User: My target is Imm1, the immunity protein of a predicted polymorphic toxin system from Pseudonocardiaceae, and my binder is a nanobody.

Target: MKTAAAGLLADGGADLRSLPLDLDLVDLLRTANAQRPKQAWTFYLDPSDRLAPSLTVGLNGPKGFVRWWTGKATLRPEMATLTGEYVDYWSGGHHFQSDIGEEVPAEYVFAVVVEFVATHRRPAWLRWEDNAA

Starting nanobody: QVQLVESGGGLVQAGDSLRLSCAASGRTSNLLLMGWFRQAPGKERERVASIFVLSGRTDYADSVKGRFTISRDNAKRTLYLQMNTLKPEDTAVYYCAALSPNGNLYWGQGTQVTVSS

Predicted starting complex, target first:
């Protein structure tokens, strides 16, 4: 069960339709984060449709990031800390950087992921950058 | 299953204070996050304040920071929003919300807050 669940995220992403209904996704992500920080994943509503929304998240110990794909643009949380460092992450064999100031506390990452997986809608708990005036 | 019921809304003058309450019932023991949202006429619903149940970390919209305080009484299963120095732009329907570990998002019915100048 934990071994099979760990395999669901090995490719750096998951199709929401293929996730087990009783999956403890928070526990899975906490375990992955504890084993190897700076990992990132994308959760797709439809991986074959580039216009379908998706959620990309990363975890880096007590911090992480979230990005929302609207079908036209990538949105980031308005609450970003604006720190002065880029952070390198790893997703499915690929290495990339977060933007400066993009990292948020990890508990926001967990909250955002569970909401998206359950509702298939843009998470409501964050103010996204398109909500600013 | 979680049920949320807000109270404490009303009509006040600019500069006044109000305290909103949200009574939570049902399976509340494992909630991840609770908070207050508001929706003014013609605008999208926006997060006002949130509190993580286990860590106690709070977060506020910039427009209310320093004026509003979110708190929770674990024993009473009640979430509060203390709103000080109210402004006409705070006029909205205020909603209590909660997020469970399995991603369920619960909303209260809302309580109207009206601030006249």
């Amino acid at each position: 069960m934990k071994t099979a669940a760990a395999g669901l995220l090995a490719d750096g992403g998951a199709d929401l339709r293929s996730l087990p209904l009783d999956l403890d996704l928070v526990d899975l992500l906490r375990t992955a984060n504890a084993q190897r920080p700076k990992q990132a994943w994308t959760f797709y509503l439809d991986p074959s449709d580039r216009l379908a929304p998706s959620l990309t998240v990363g975890l880096n110990g007590p911090k992480g990031f979230v990005r929302w794909w609207t079908g036209k643009a990538t949105l980031r949380p308005e609450m970003a800390t604006l720190t002065g460092e880029y952070v390198d992450y790893w997703s499915g064999g690929h290495h990339f950087q977060s933007d400066i100031g993009e990292e948020v506390p990890a508990e926001y990452v967990f909250a955002v992921v569970v909401e998206f997986v359950a509702t298939h809608r843009r998470p409501a708990w964050l103010r996204w950058e398109d909500n600013a005036a | 299953q979680v049920q949320l019921v807000e109270s404490g809304g009303g009509l006040v003058q600019a500069g006044d204070s109000l305290r909103l309450s949200c009574a939570a019932s049902g399976r509340t023991s494992n909630l991840l996050l609770m908070g207050w949202f508001r929706q003014a006429p013609g605008k999208e619903r926006e997060r006002v304040a949130s509190i993580f149940v286990l860590s106690g970390r709070t977060d506020y919209a910039d427009s209310v920071k320093g004026r509003f305080t979110i708190s929770r009484d674990n024993a009473k299963r009640t979430l509060y929003l203390q709103m000080n120095t109210l402004k006409p732009e705070d006029t909205a329907v205020y909603y209590c919300a909660a997020l469970s570990p399995n991603g369920n998002l619960y909303w209260g019915q809302g309580t109207q807050v009206t601030v006249s100048s």

Where is the site?

Expert: It spans a helical stretch including target E107, Y108, A111 and V114, loop residues such as W125, and the region around D22 to V26. Numbering is sequential along each chain, with no antibody scheme. Every structure and binding outcome here is predicted, not measured.

User: What does the nanobody mutation G35Q do to binding?

Expert: It is predicted to weaken it sharply. G35, in CDR1, only grazes target W125, and with glutamine there, no reliable binding pose emerges. There may be little room for a side chain.

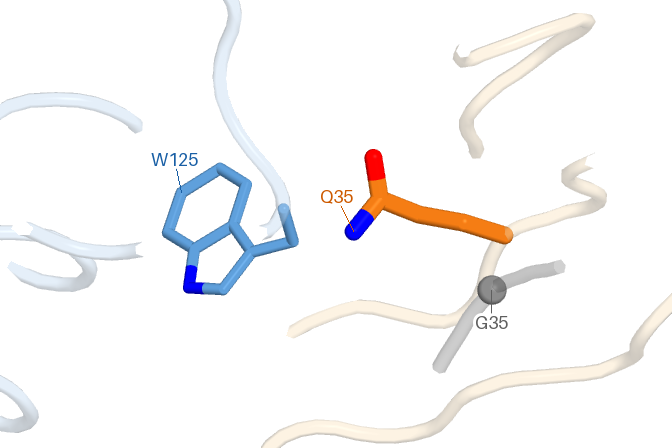
G35Q beside target W125, with old side chains in gray, new ones in orange and target residues in blue. In every panel, a dashed line is a polar contact in that particular model; only those that persist from model to model count as bonds in the text.

User: Is L33I an upgrade or a downgrade?

Expert: Neither; the prediction is a sideways move. Leucine and isoleucine at this CDR1 position both rest against target W125, so either hydrophobic shape seems to serve. L33 stays.

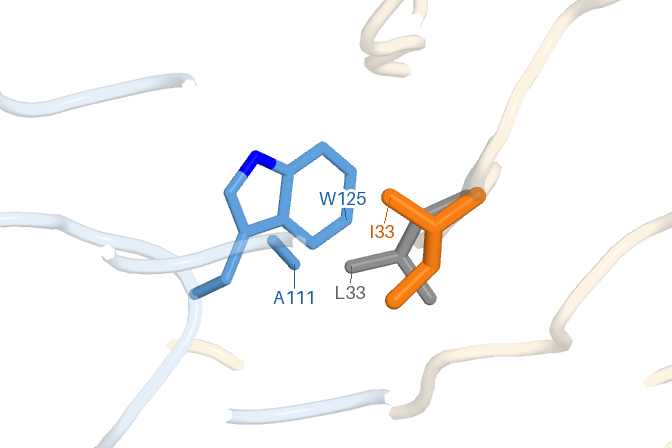
L33I with target A111 and W125.

User: Should R57V go into affinity maturation?

Expert: No; it is expected to undermine binding badly. R57, in CDR2, lies against target P105 and forms a salt bridge with E107. Valine offers neither the reach nor the charge, which may explain why this candidate has no dependable pose.

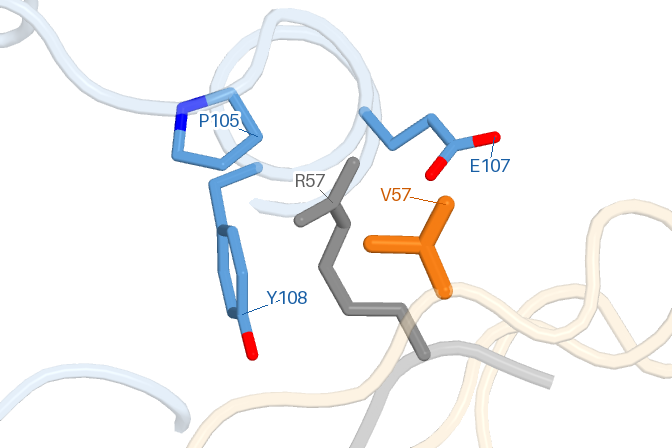
R57V with target P105, E107 and Y108.

User: Should I expect P101T/N102R to leave binding intact, or change it?

Expert: Change it, for the better, by prediction. In CDR3, T101 only brushes target V26 and V114, as proline does. N102 skims target V114 and A118, whereas R102 hydrogen-bonds to the backbone of D22 and lies against D24. Arginine plausibly suits that acidic loop, though neither mutation is tested alone. This becomes the running best.

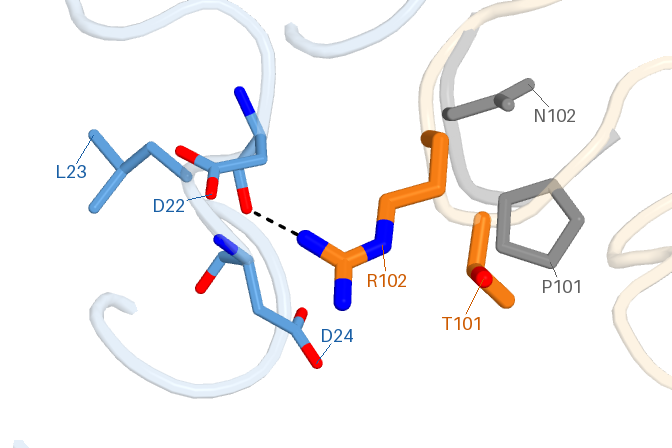
P101T/N102R with target D22, L23 and D24.

User: Does binding get worse or better with G35M/F52R?

Expert: Much worse, the prediction says, with no trustworthy pose. Methionine adds bulk near target W125, while arginine replaces a CDR2 ring that sits against target E107, Y108 and A111. Either could be responsible.

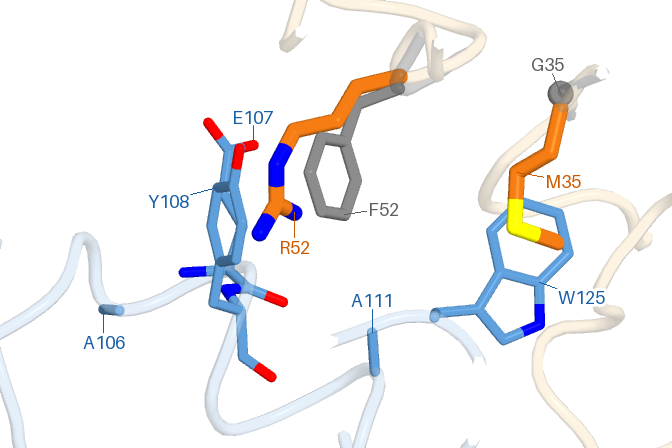
G35M/F52R laid onto the earlier design's pose, with target A106, E107, Y108, A111 and W125.

User: True or false: compared with the running best, G35E changes binding very little.

Expert: False; predicted binding deteriorates. Glutamate brings its negative charge close to target E115. Nanobody F37, S50 and A97 lose their packing with target W125, although F52 gains it and T101 meets target V26. Repulsion may contribute, but bulk is what all the replacements for G35 share.

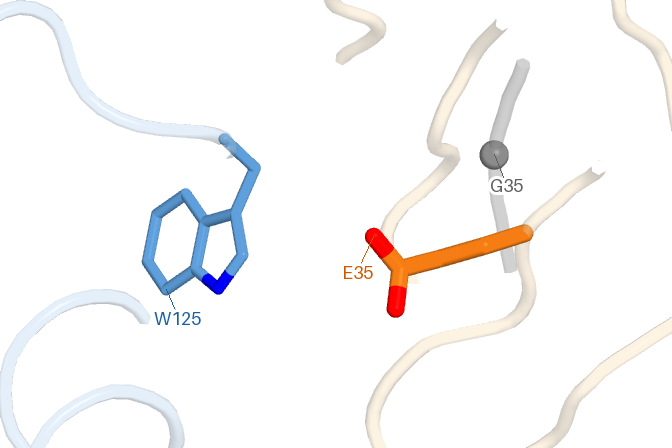
G35E beside target W125.

User: What does N104R do to binding?

Expert: Nothing notable; modelled binding holds steady. N104, in CDR3, has no consistent partner, while arginine forms a salt bridge with target D22. Nanobody F52 and T101 gain contact with target L126 and V26 respectively, but L99 loses A111. The new bridge brings no evident net benefit, and N104 stays.

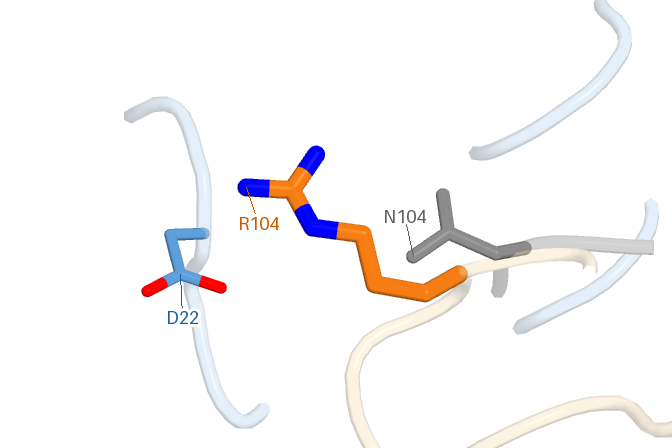
N104R with target D22.

User: Is D59S an upgrade or a downgrade?

Expert: Neither, as computed. D59, in CDR2, hydrogen-bonds to target Y108, which the shorter serine hardly reaches. That bond looks dispensable in this setting, though the running best keeps D59.

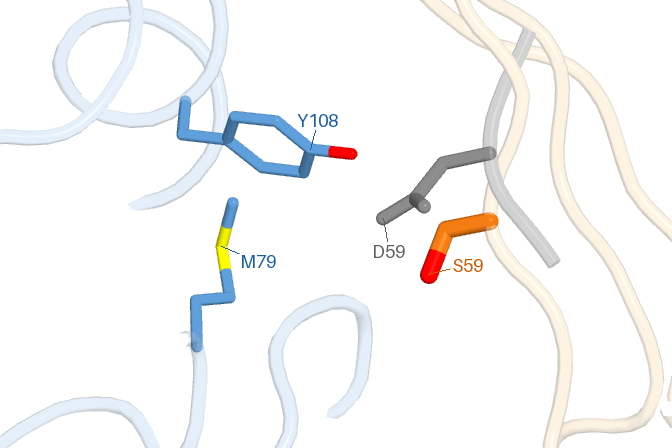
D59S with target M79 and Y108.

User: Should F52S/L99M go into affinity maturation?

Expert: No; predicted binding falls steeply. Serine trades the ring's broad packing for a hydrogen bond to target E107. In CDR3, methionine retains target A111 and V114 but exchanges W125 for F110. Nanobody L32 shifts from target A111 to E107 and L33 meets E107 and Y108, while S55 and R57 lose their polar links to E107. The interface seems to slip, and the blame cannot be divided.

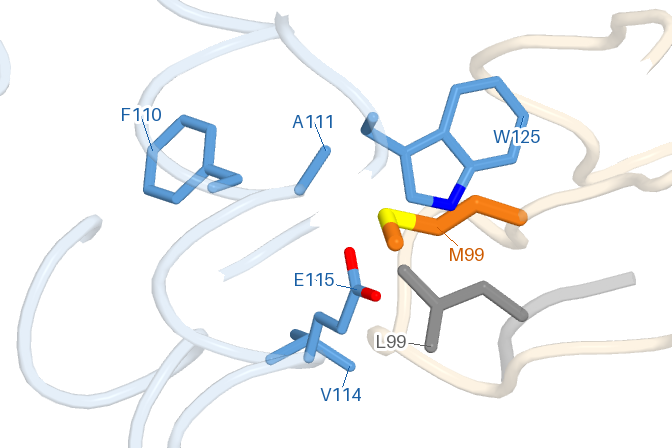
The L99M mutation with target F110, A111, V114, E115 and W125.

User: Will L54E leave binding intact, or change it?

Expert: It is predicted to change it for the better. Neither leucine nor glutamate at this CDR2 position makes a steady contact here, and nanobody R47 and K65 come near the like-charged target R127. The contacts do not explain the gain. L54E joins the running best.

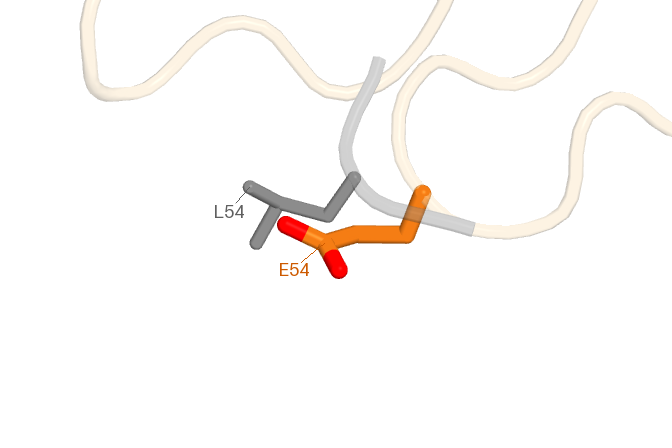
L54E, with no target residue close enough to be drawn.

User: On this new background, does binding get worse or better with N104R?

Expert: Most likely neither, according to the prediction. Arginine now only brushes target D22, where asparagine has no steady partner, and nanobody L99 picks up target E115. The earlier salt bridge does not recur, and N104 stays.

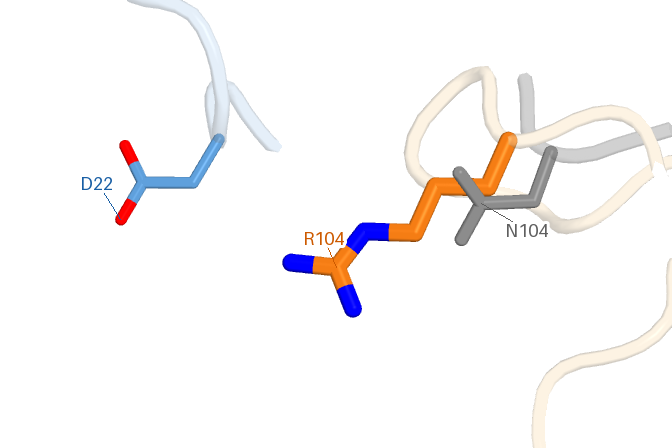
N104R on the E54 background, with target D22.

User: True or false: G103S changes binding very little.

Expert: False; predicted binding improves greatly. G103, in CDR3, scarcely meets target V114 and A118, whereas serine nestles against V114 and V117. Nanobody D59 gains packing and a hydrogen bond with target Y108, L99 meets E115, and the like-charge approaches to R127 disappear. Serine may fill a small gap and steady the loop. It enters the running best.

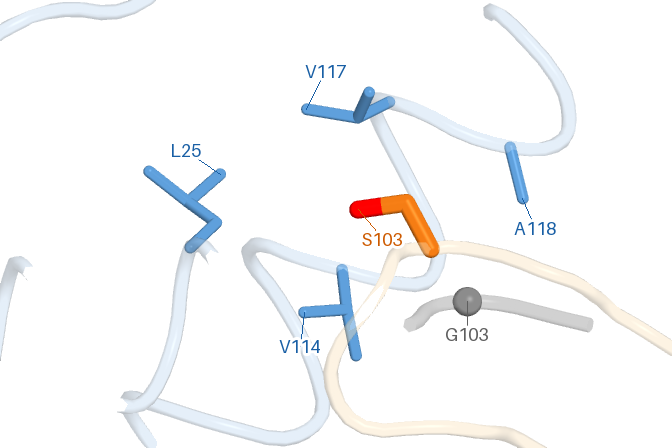
G103S with target L25, V114, V117 and A118.

User: What does A98S do to binding?

Expert: Nothing notable in the prediction. Alanine and serine at this CDR3 position both just skim target W125, so the hydroxyl appears to add little. A98 stays.

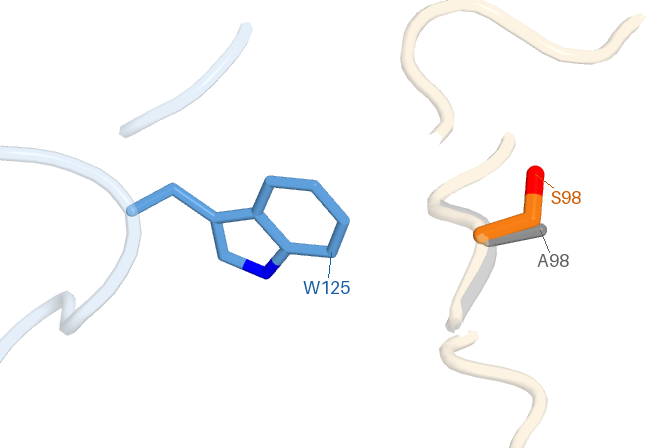
A98S beside target W125.

User: Is F52M/S55V an upgrade or a downgrade?

Expert: A large predicted downgrade. Of the ring's contacts, methionine keeps only target Y108. Valine, also in CDR2, touches target E107 but cannot supply serine's hydrogen bond. Nanobody D59 also loses target Y108, and L105 loses W125. Both mutations plausibly cost something, but neither is isolated.

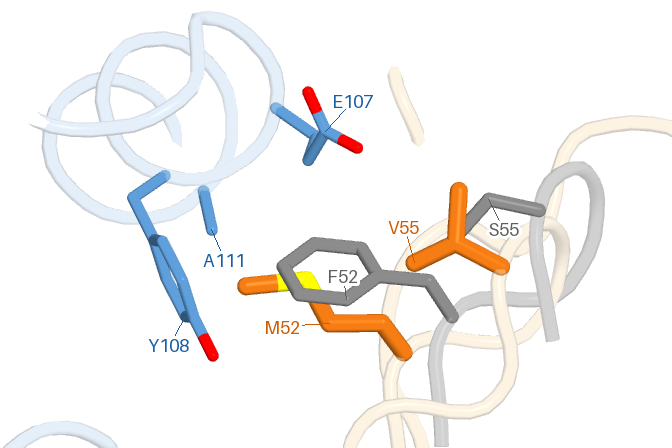
F52M/S55V with target E107, Y108 and A111.

User: Should D59E/S103Y go into affinity maturation?

Expert: No; it is expected to weaken binding. E59 preserves aspartate's contacts with target Y108. Y103 keeps target V114 and V117, adds L21, L23, L25 and A118, and hydrogen-bonds to the backbone of P20, while nanobody L105 loses target W125. Despite its extra contacts, the ring may displace CDR3, though E59 cannot be ruled out.

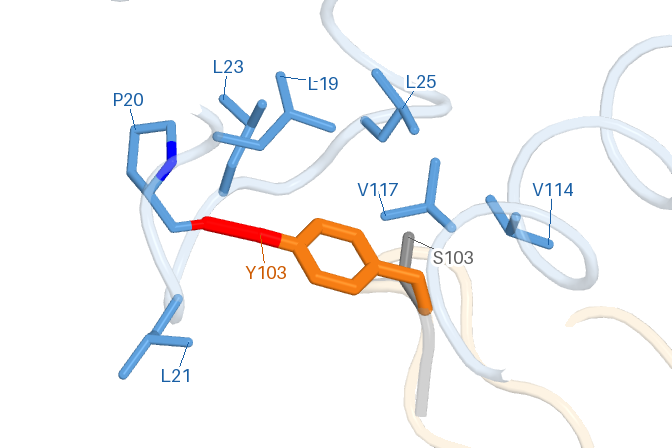
The S103Y mutation with target L19, P20, L21, L23, L25, V114 and V117.

User: Which design is best overall?

Expert: The one carrying L54E/P101T/N102R/G103S, predicted to bind far better than the start.

Final nanobody: QVQLVESGGGLVQAGDSLRLSCAASGRTSNLLLMGWFRQAPGKERERVASIFVESGRTDYADSVKGRFTISRDNAKRTLYLQMNTLKPEDTAVYYCAALSTRSNLYWGQGTQVTVSS

Its confidently modelled interface includes salt bridges from E54 to target R30 and from R102 to target D22. T101 now hydrogen-bonds to target D24 and pairs backbones with L25 and V26.

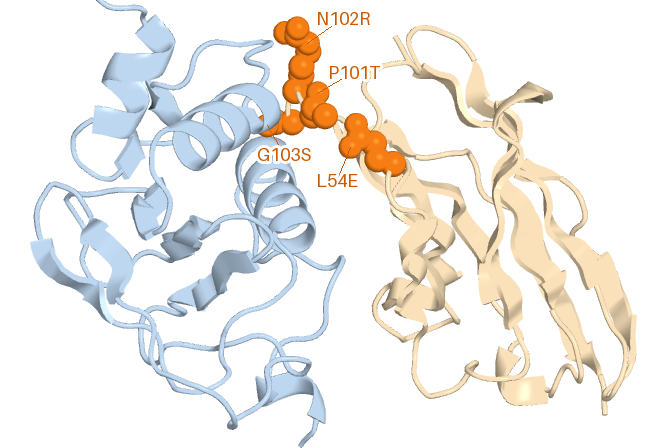
The final complex, target in pale blue and nanobody in pale orange, with side chains that differ from the start as orange spheres.

User: What does this target want from a binder?

Expert: The predictions favor a largely hydrophobic cradle for target W125, formed by nanobody L33, F37, R47, S50, A97, L99 and L105, with glycine kept at 35. Along the target helix, they favor positive R57 and hydrogen-bonding S55 at E107, and aromatic F52 against Y108 and A111, although 52 and 55 change only in paired mutations. They also favor small S103 against target V114 and V117, the T101/R102 pair along the acidic loop, and negative E54 near target R30.

Nanobody positions 33, 59, 98 and 104 tolerate the single mutations tried. The predictions argue against bulk at 35, losing R57 and, less certainly, replacing F52 or putting a large ring at 103.